# Editing an antibody Fv against the Doc toxin

The surface this antibody Fv covered on Doc, the death on curing toxin of Methylovulum miyakonense, was a patch of strands bordered by loops and a bit of helix. It mixed hydrophobic and aromatic side chains with lysines and arginines.

Target: MVNKIYLAQIYFTDLSAYKIRPILVIKELDNDCICLQLTSQYRDNRIKLTNDDLIDGILKTDSLIIVPKNFTLHKTVLKRYIGEIKREKAVDIYKNFCKEIGCNK

Starting Fv: VH: QVQLQQSGPELEKPGASVKISCKASGYTFTDYDMNWVKQSHGKSLEWIGLIESFDDRTSYNQKFRGKATLTVDKSSSTAYMDLLSLTSEDSAVYFCARQDPNDFSLEYWGSGTPVTVSS VL: DIELTQSPAIMSASPGEKVTMTCSASSSVEVVHWYQQKSGTSPKRWIYDTDNLASGVPGRFSGSGSGNSYSLTISSVEAEDDATYYCQQVYDGPSTFGSGTKVEIK

This is the structural model for those sequences.
């Protein structure tokens, strides 16, 4: 599941309804995954992701990866496989994530 | 063949409760989520909520919180909806519908359960 | 909640005519789905992900749109197309449906 992108059905604790959003799995756990969200909205500190960054699958629109915000999601809410990112892109994302949370300090 | 067989018509008095069933066949019940939809006579469709058959996780339209409760029985491949404290505004046809996991559309629909709340 | 407004509410058409109905969202959605419902029956999935025909749907149907404006087109209507058509958005819960476009075939 790692480095793969899925459409996930995300439930919110504020009792608002669910949201369906594309996510990138960065770590697999026993029954859960640690994930980063994809978005189409530009902001600073977001990592650009395009179809050139995929080894498999297709993004319908150019996307950005939100860091360091992450989610722990149960595997069953990862509903539809979208694609898989290239290894060099995954390394870039992991380096940015670690920079944002202070892993190297 | 995917089939969603709903329980029959209900006629109830105001203040009563009703439990509607939706028996699934022709697929692995725990692989798909079940949605519930209300259709009032002459009105559009209203999404009530969904339940994940695997782990019983639910999401409700806020309009139906406290009115509807969704459950599943995995052993019988049956989804249920309880409607509480019925009023005339609850008179409608209620559908169960199986969500397609790839596009989240409602791929298969039950035959509908009419509920009539008389005065 | 995302409101879907369908237009027209009711339309009449003769066999062979082209008809187009619209579904407008109160804010941008990723896709819409369309359902056909004939009197006294359950809805049927008709078009999913904006432009994909469900199994068994005739090729005279098509869907298009993006953002907050979507449409369903029947290139040459037939008597069997007499039904109500509903759009739906699912990505931003609660899921919502349009009020429907009733197509009456003369």
């Amino acid at each position: 599941m790692v480095n793969k992108i899925y459409l996930a059905q995300i439930y919110f604790t504020d009792l608002s309804a669910y949201k369906i959003r594309p996510i990138l799995v960065i770590k697999e756990l026993d029954n859960d995954c640690i994930c980063l969200q994809l978005t189409s909205q530009y902001r600073d500190n977001r990592i650009k992701l395009t179809n050139d960054d995929l080894i498999d699958g297709i993004l319908k629109t150019d996307s950005l990866i939100i860091v360091p915000k992450n989610f722990t999601l149960h595997k069953t809410v990862l509903k539809r496989y979208i694609g898989e990112i290239k290894r060099e892109k995954a390394v870039d994302i992991y380096k940015n994530f670690c920079k944002e949370i202070g892993c190297n300090k | 063949q995917v089939q969603l067989q709903q329980s029959g018509p209900e006629l109830e008095k105001p203040g009563a409760s009703v439990k509607i069933s939706c028996k699934a066949s022709g697929y692995t019940f725990t692989d798909y989520d079940m949605n519930w939809v209300k259709q009032s006579h002459g009105k559009s469709l209203e999404w009530i909520g969904l339940i994940e058959s695997f782990d019983d996780r639910t999401s409700y339209n806020q309009k139906f919180r406290g009115k509807a409760t969704l459950t599943v029985d995995k052993s019988s491949s049956t989804a249920y909806m309880d409607l509480l404290s019925l009023t005339s505004e609850d008179s409608a046809v209620y559908f169960c519908a199986r969500q397609d996991p790839n596009d989240f559309s409602l791929e298969y629909w039950g035959s509908g359960t009419p509920v009539t709340v008389s005065s | 909640d995302i409101e879907l407004t369908q237009s027209p509410a009711i339309m009449s058409a003769s066999p062979g005519e082209k008809v187009t109905m619209t579904c407008s969202a109160s804010s941008s959605v990723e896709v819409v789905h369309w359902y056909q419902q004939k009197s006294g029956t359950s809805p049927k999935r008709w078009i999913y992900d904006t432009d994909n025909l469900a199994s068994g749907v005739p090729g005279r149907f098509s869907g298009s749109g993006s953002g907050n404006s979507y449409s369903l087109t029947i290139s040459s209507v037939e008597a069997e197309d007499d039904a109500t058509y509903y759009c739906q958005q699912v990505y931003d819960g609660p899921s919502t449906f349009g009020s429907g476009t009733k197509v009456e075939i003369k």

All structures and outcomes here were computed from a model, so they are plausible predictions that have not been verified by measurement. Binder residues carry H: (heavy) or L: (light), numbered sequentially along each chain; unprefixed residues are Doc's.

At the start, CDR-L3 made backbone hydrogen bonds to Tyr18, Ile20 and Arg21. H:Phe104 lay against Leu7, Ile20 and Lys79, while CDR-H2 covered Tyr11.

## H:aspartate 103 to tyrosine, L:asparagine 52 to threonine

For this mutant, predicted affinity rose over the start, making it the current lead. H:Asp103 had no stable contact, whereas the tyrosine rested on Arg80, an aromatic ring being a natural partner for arginine. H:Asp33 also gained a hydrogen bond to Gln9. L:52 stayed out of contact, so the tyrosine seemed the likelier contributor, though it was never tested alone.

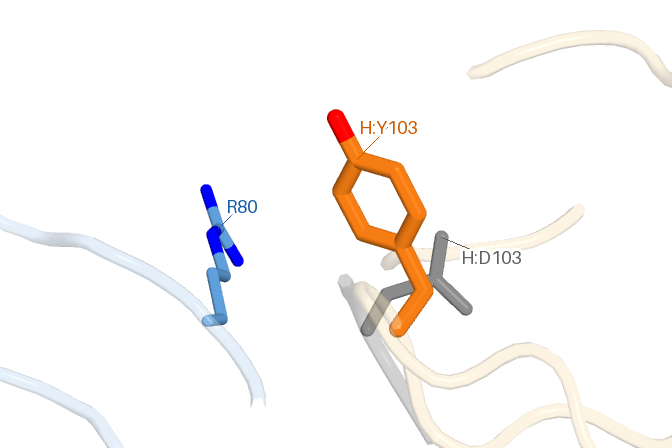
H:aspartate 103 to tyrosine beside Arg80, with the old side chain gray, the new one orange and the target blue. Only one of the repeated predictions is pictured each time, with dashes for its possible hydrogen bonds; the text goes by what most predictions agree on, which may be fewer bonds.

## H:phenylalanine 54 to histidine, H:phenylalanine 104 to methionine

Introducing these edits lowered predicted binding sharply. Histidine lost the packing on Thr76. Methionine still reached Leu7, Ile20 and Lys79, but L:Val90 lost its backbone bond to Tyr18. A flexible chain may have filled this hydrophobic site less well than a ring.

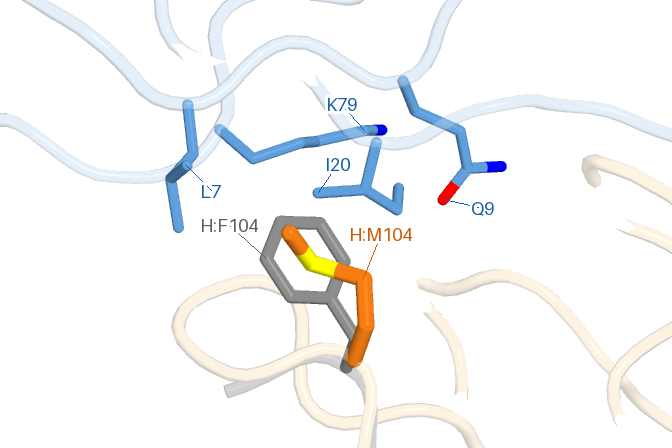
H:phenylalanine 104 to methionine among Leu7, Gln9, Ile20 and Lys79.

## L:aspartate 49 to asparagine, L:glycine 93 to serine

The predicted consequence was weakened binding. L:49 only grazed Lys60 and Arg80 either way. Serine kept glycine's backbone bond with Tyr18 and added hydrogen bonding and packing there. However, H:Asp33 let go of Gln9 and Lys79, and H:Leu50 left Tyr11, suggesting that the local gain came with a poorer overall fit.

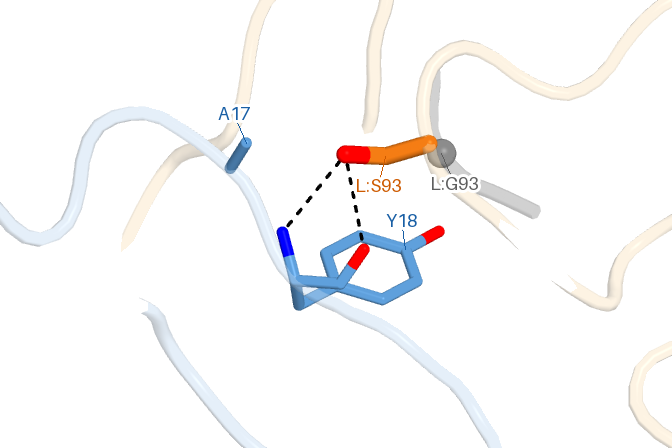
L:glycine 93 to serine beside Ala17 and Tyr18.

## H:aspartate 33 to leucine, H:phenylalanine 54 to isoleucine

Modelled affinity rose, and this mutant became the current lead. Leucine gave up the Gln9 hydrogen bond and Lys79 salt bridge, and isoleucine dropped the Thr76 contact. Those losses did not explain the gain, although the aspartate may have cost more to strip of water than its bonds repaid.

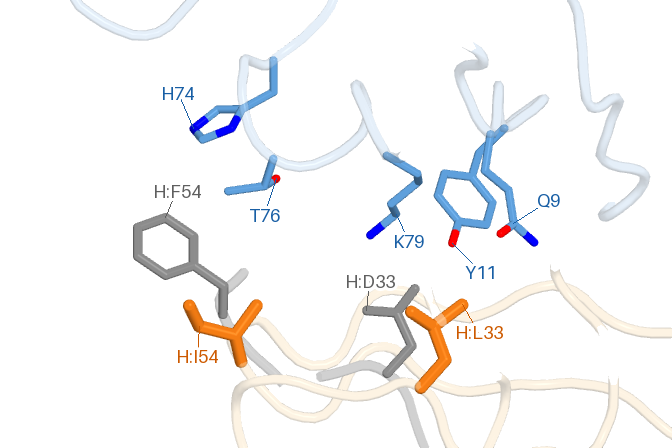
H:aspartate 33 to leucine and H:phenylalanine 54 to isoleucine near Gln9, Thr76 and Lys79.

## H:leucine 33 to histidine, H:threonine 58 to isoleucine

Making these edits was predicted to reduce binding greatly. Histidine, like leucine, merely brushed Gln9 and Tyr11, and H:58 lost its faint touch on Tyr11. The H:Glu52 salt bridge with Lys79 disappeared, but other contacts formed, leaving the size of the drop unexplained.

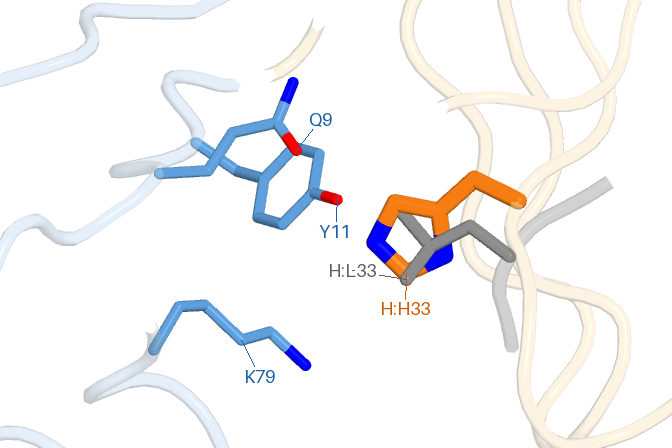
H:leucine 33 to histidine near Gln9, Tyr11 and Lys79.

## H:leucine 33 to glutamate, H:glutamine 99 to leucine

The computed result was weaker binding than the current lead's. Glutamate restored a salt bridge to Lys79, while H:Leu99, lacking an amide, could not keep the hydrogen bond to Gln9. The new charge pair apparently did not compensate for taking a polar partner from Gln9.

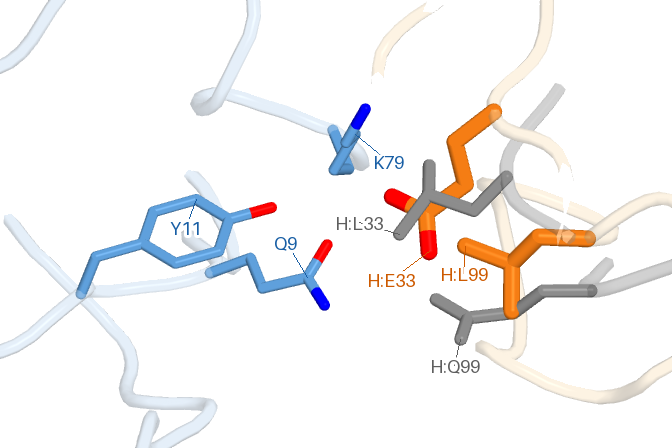
H:leucine 33 to glutamate and H:glutamine 99 to leucine near Gln9, Tyr11 and Lys79.

## H:arginine 57 to glycine, L:tyrosine 91 to methionine

For this mutant, predicted affinity fell steeply. Glycine had no side chain to replace the arginine lying on Tyr11. Methionine kept the backbone bonds and Ile20 packing but lost Leu7. Uncovering Tyr11 plausibly hurt, though the two effects could not be separated.

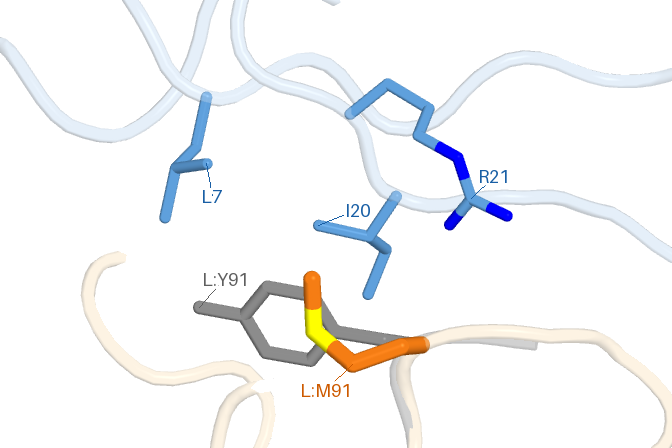
L:tyrosine 91 to methionine beside Leu7, Ile20 and Arg21.

## H:glutamate 52 to tyrosine, H:glutamine 99 to leucine

Introducing this pair cut modelled binding severely. Tyrosine retained the Tyr11 contacts and reached Val77, but gave up the Lys79 salt bridge. H:Leu99 again lost the Gln9 bond, and H:Arg57 came off Tyr11, perhaps displaced by the bulky ring.

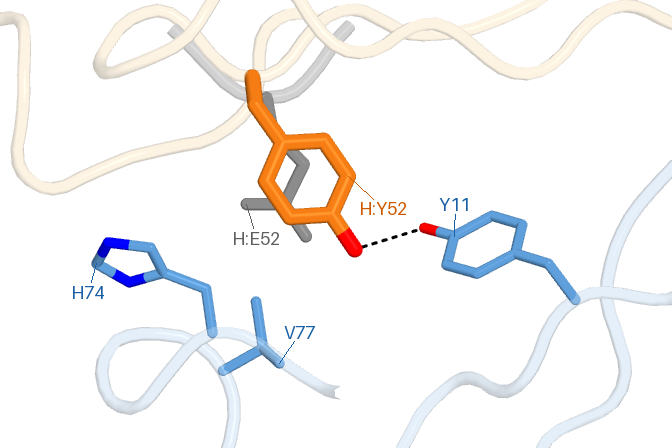
H:glutamate 52 to tyrosine near Tyr11, His74 and Val77, with the old binder laid onto the new pose.

## H:arginine 57 to serine, L:glycine 93 to aspartate

The predicted consequence was much weaker binding. The mutant could not be placed reliably, so its contacts were unknown. Serine was probably too short to cover Tyr11, and aspartate may have crowded the spot where glycine bonded to the Tyr18 backbone.

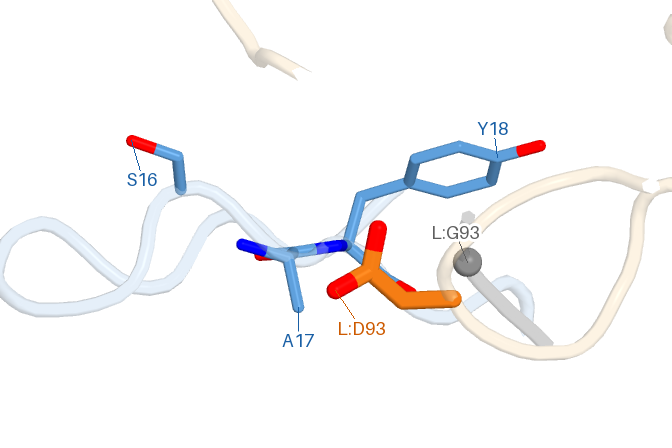
L:glycine 93 to aspartate, overlaid on the earlier pose near Ser16, Ala17 and Tyr18.

## H:phenylalanine 104 to glycine, L:tyrosine 91 to glutamate

Computed affinity fell far below the current lead's, and no trustworthy pose emerged. Both rings had covered Leu7 and Ile20. A gap and a carboxylate were presumably poor company for those greasy side chains.

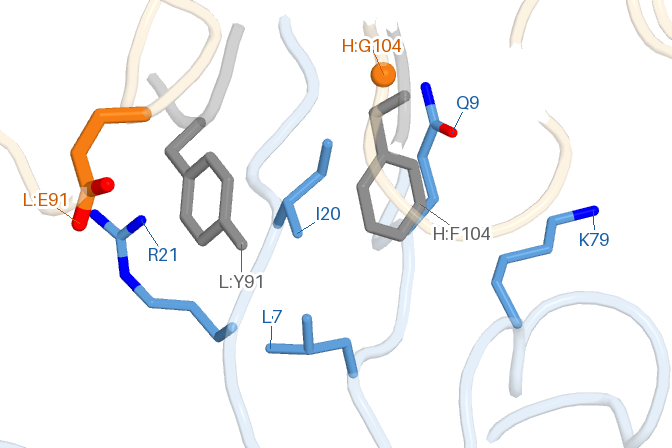
H:phenylalanine 104 to glycine and L:tyrosine 91 to glutamate, overlaid on the earlier pose near Leu7, Ile20 and Arg21.

## H:leucine 50 to aspartate, H:glutamate 52 to leucine

Introducing these edits raised predicted binding, and the mutant became the current lead. H:50 traded packing on Tyr11 and Tyr18 for a hydrogen bond to Gln9. H:52 left Tyr11 and Lys79 to sit against Val77, while H:Ile54 met His74 and H:Pro101 met Lys79. Together the edits seemed to match CDR-H2 better to its surroundings, with an acid facing an amide and leucine facing valine.

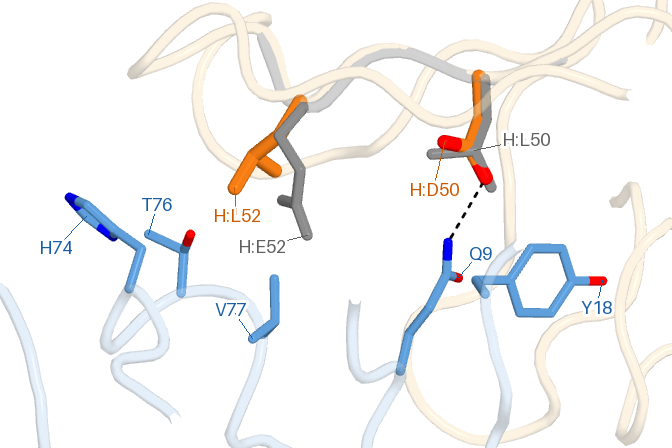
H:leucine 50 to aspartate and H:glutamate 52 to leucine near Gln9 and Val77, with the old binder laid onto the new pose.

## H:phenylalanine 104 to valine, L:serine 95 to aspartate

The modelled result was greatly weakened binding, with no dependable structure to inspect. Valine was probably too small to span Leu7, Ala8 and Ile20 as the ring had. Aspartate also added charge where serine had skimmed Tyr18.

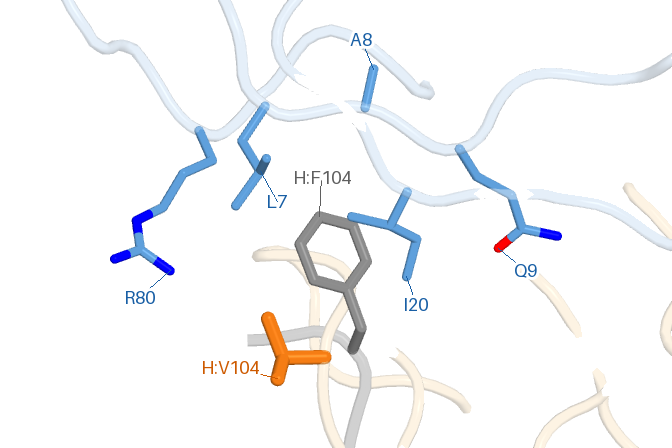
H:phenylalanine 104 to valine, overlaid on the earlier pose near Leu7, Ala8 and Ile20.

## L:valine 90 to leucine, L:aspartate 92 to glutamine

For this mutant, predicted affinity fell. The longer leucine lost valine's backbone bond to Tyr18 and its packing on Ile20, and neutral glutamine could not keep the Arg21 salt bridge. Either edit could have loosened CDR-L3 along the strand.

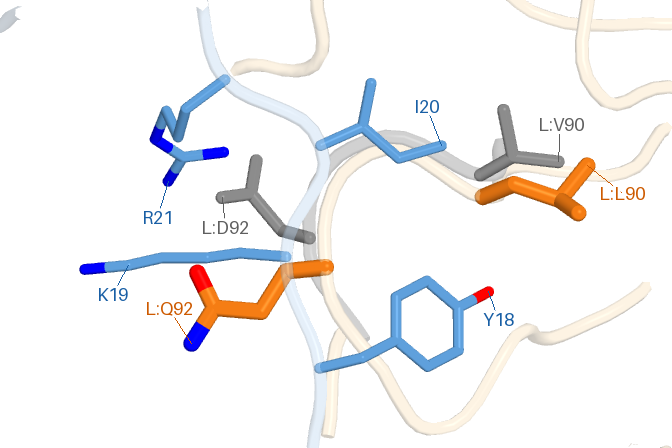
L:valine 90 to leucine and L:aspartate 92 to glutamine along Tyr18, Lys19, Ile20 and Arg21.

## H:leucine 33 to aspartate, H:isoleucine 54 to phenylalanine

Restoring these starting residues lowered computed binding sharply. The Lys79 salt bridge returned, and H:54 switched from His74 to Thr76. Meanwhile H:Leu52 left Val77, H:Arg57 left Tyr11 and H:Pro101 left Lys79, so the old contacts apparently came at the expense of more useful packing.

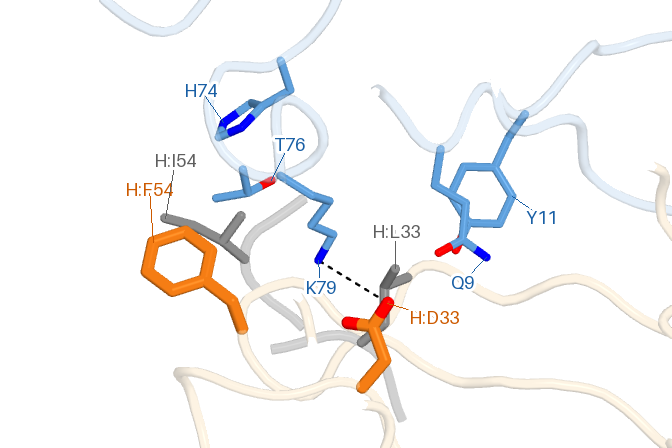
H:leucine 33 to aspartate and H:isoleucine 54 to phenylalanine near His74, Thr76 and Lys79.

## H:aspartate 50 to leucine, H:leucine 52 to histidine

The predicted consequence was a large loss of binding. Leucine could not hydrogen bond to Gln9, and histidine abandoned Val77 to bond with and rest on Tyr11. This resembled the earlier arrangement, again suggesting that Gln9 and Val77 were the better partners.

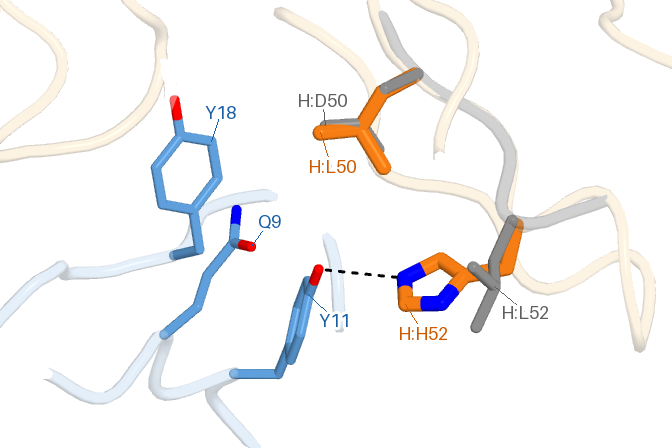
H:aspartate 50 to leucine and H:leucine 52 to histidine near Gln9 and Tyr11, with the old binder laid onto the new pose.

## H:threonine 58 to isoleucine, L:tyrosine 91 to arginine

Modelled affinity stayed about level, and the current lead was kept. Arginine preserved the backbone bonds but moved its side chain from Leu7 and Ile20 onto Arg21, despite the like charge. H:Ile58 came just within reach of Tyr11 and Leu15, while H:Tyr60 gained backbone bonds with Leu15 and Ala17. Either those gains offset a loss, or L:91 mattered mainly for its backbone.

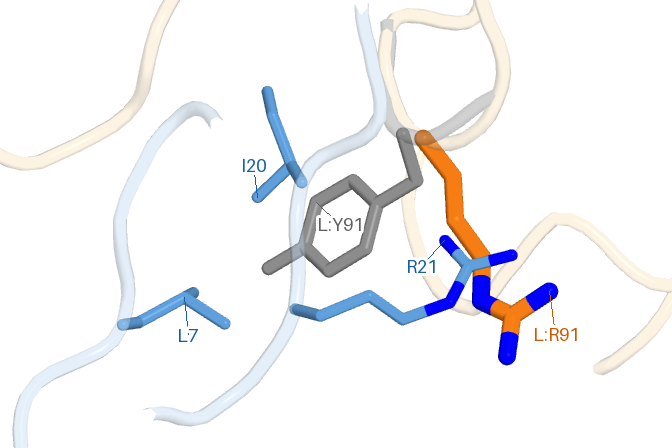
L:tyrosine 91 to arginine beside Leu7, Ile20 and Arg21.

## H:leucine 52 to phenylalanine, H:asparagine 102 to phenylalanine

Adding these rings lowered predicted binding drastically and left the pose uncertain. H:Leu52 had fitted against Val77, and the H:Asn102 backbone had bonded to Arg80. One or both sites may have lacked room.

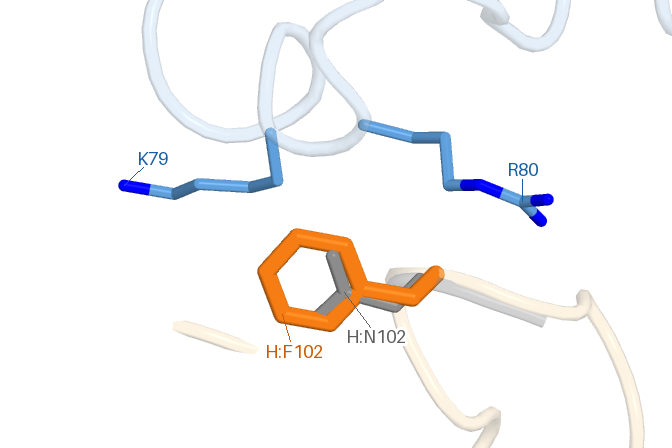
H:asparagine 102 to phenylalanine, overlaid on the earlier pose near Lys79 and Arg80.

## H:isoleucine 54 to phenylalanine, L:tyrosine 91 to tryptophan

The computed result was much weaker binding. Tryptophan kept tyrosine's contacts and added packing on Arg21 and Pro22. However, H:54 lost His74 and H:Leu52 lost Val77, as in the previous return to H:Phe54, suggesting that this ring disturbed CDR-H2.

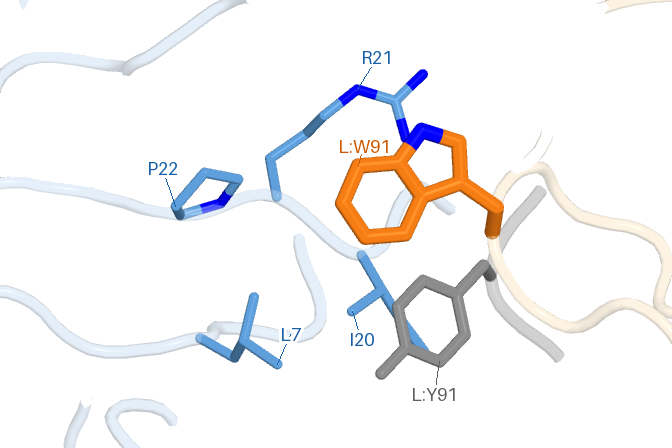
L:tyrosine 91 to tryptophan beside Leu7, Ile20, Arg21 and Pro22.

## What Doc wanted from a binder

The best design combined H:Leu33, H:Asp50, H:Leu52, H:Ile54, H:Tyr103 and L:Thr52. It was predicted to bind far better than the start, with a confidently modelled interface.

Final Fv: VH: QVQLQQSGPELEKPGASVKISCKASGYTFTDYLMNWVKQSHGKSLEWIGDILSIDDRTSYNQKFRGKATLTVDKSSSTAYMDLLSLTSEDSAVYFCARQDPNYFSLEYWGSGTPVTVSS VL: DIELTQSPAIMSASPGEKVTMTCSASSSVEVVHWYQQKSGTSPKRWIYDTDTLASGVPGRFSGSGSGNSYSLTISSVEAEDDATYYCQQVYDGPSTFGSGTKVEIK

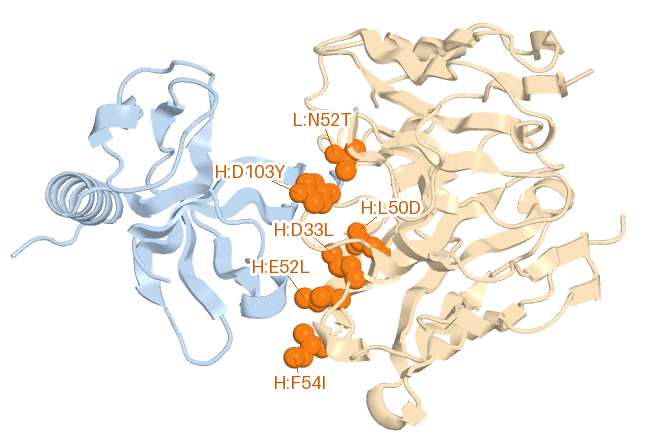
The final complex, with Doc pale blue, the binder pale orange and side chains that differ from the start as orange spheres.

The predictions favored a large ring at H:104 over Leu7, Ala8 and Ile20, and a tyrosine at H:103 against Arg80. They favored a CDR-L3 backbone bonded to Tyr18, Ile20 and Arg21, with valine at L:90, glycine at L:93 and an acid at L:92 for Arg21. Gln9 was best served by polar partners at H:50 and H:99, Tyr11 by the long arginine at H:57, and Val77 and His74 by medium aliphatic side chains at H:52 and H:54.

The models argued against shrinking H:104 or H:57, placing rings at H:52 or H:54, and trading H:Leu33 for an acid to pair with Lys79. Because every mutant carried two edits, these single-position preferences remained inferences, best supported where they recurred.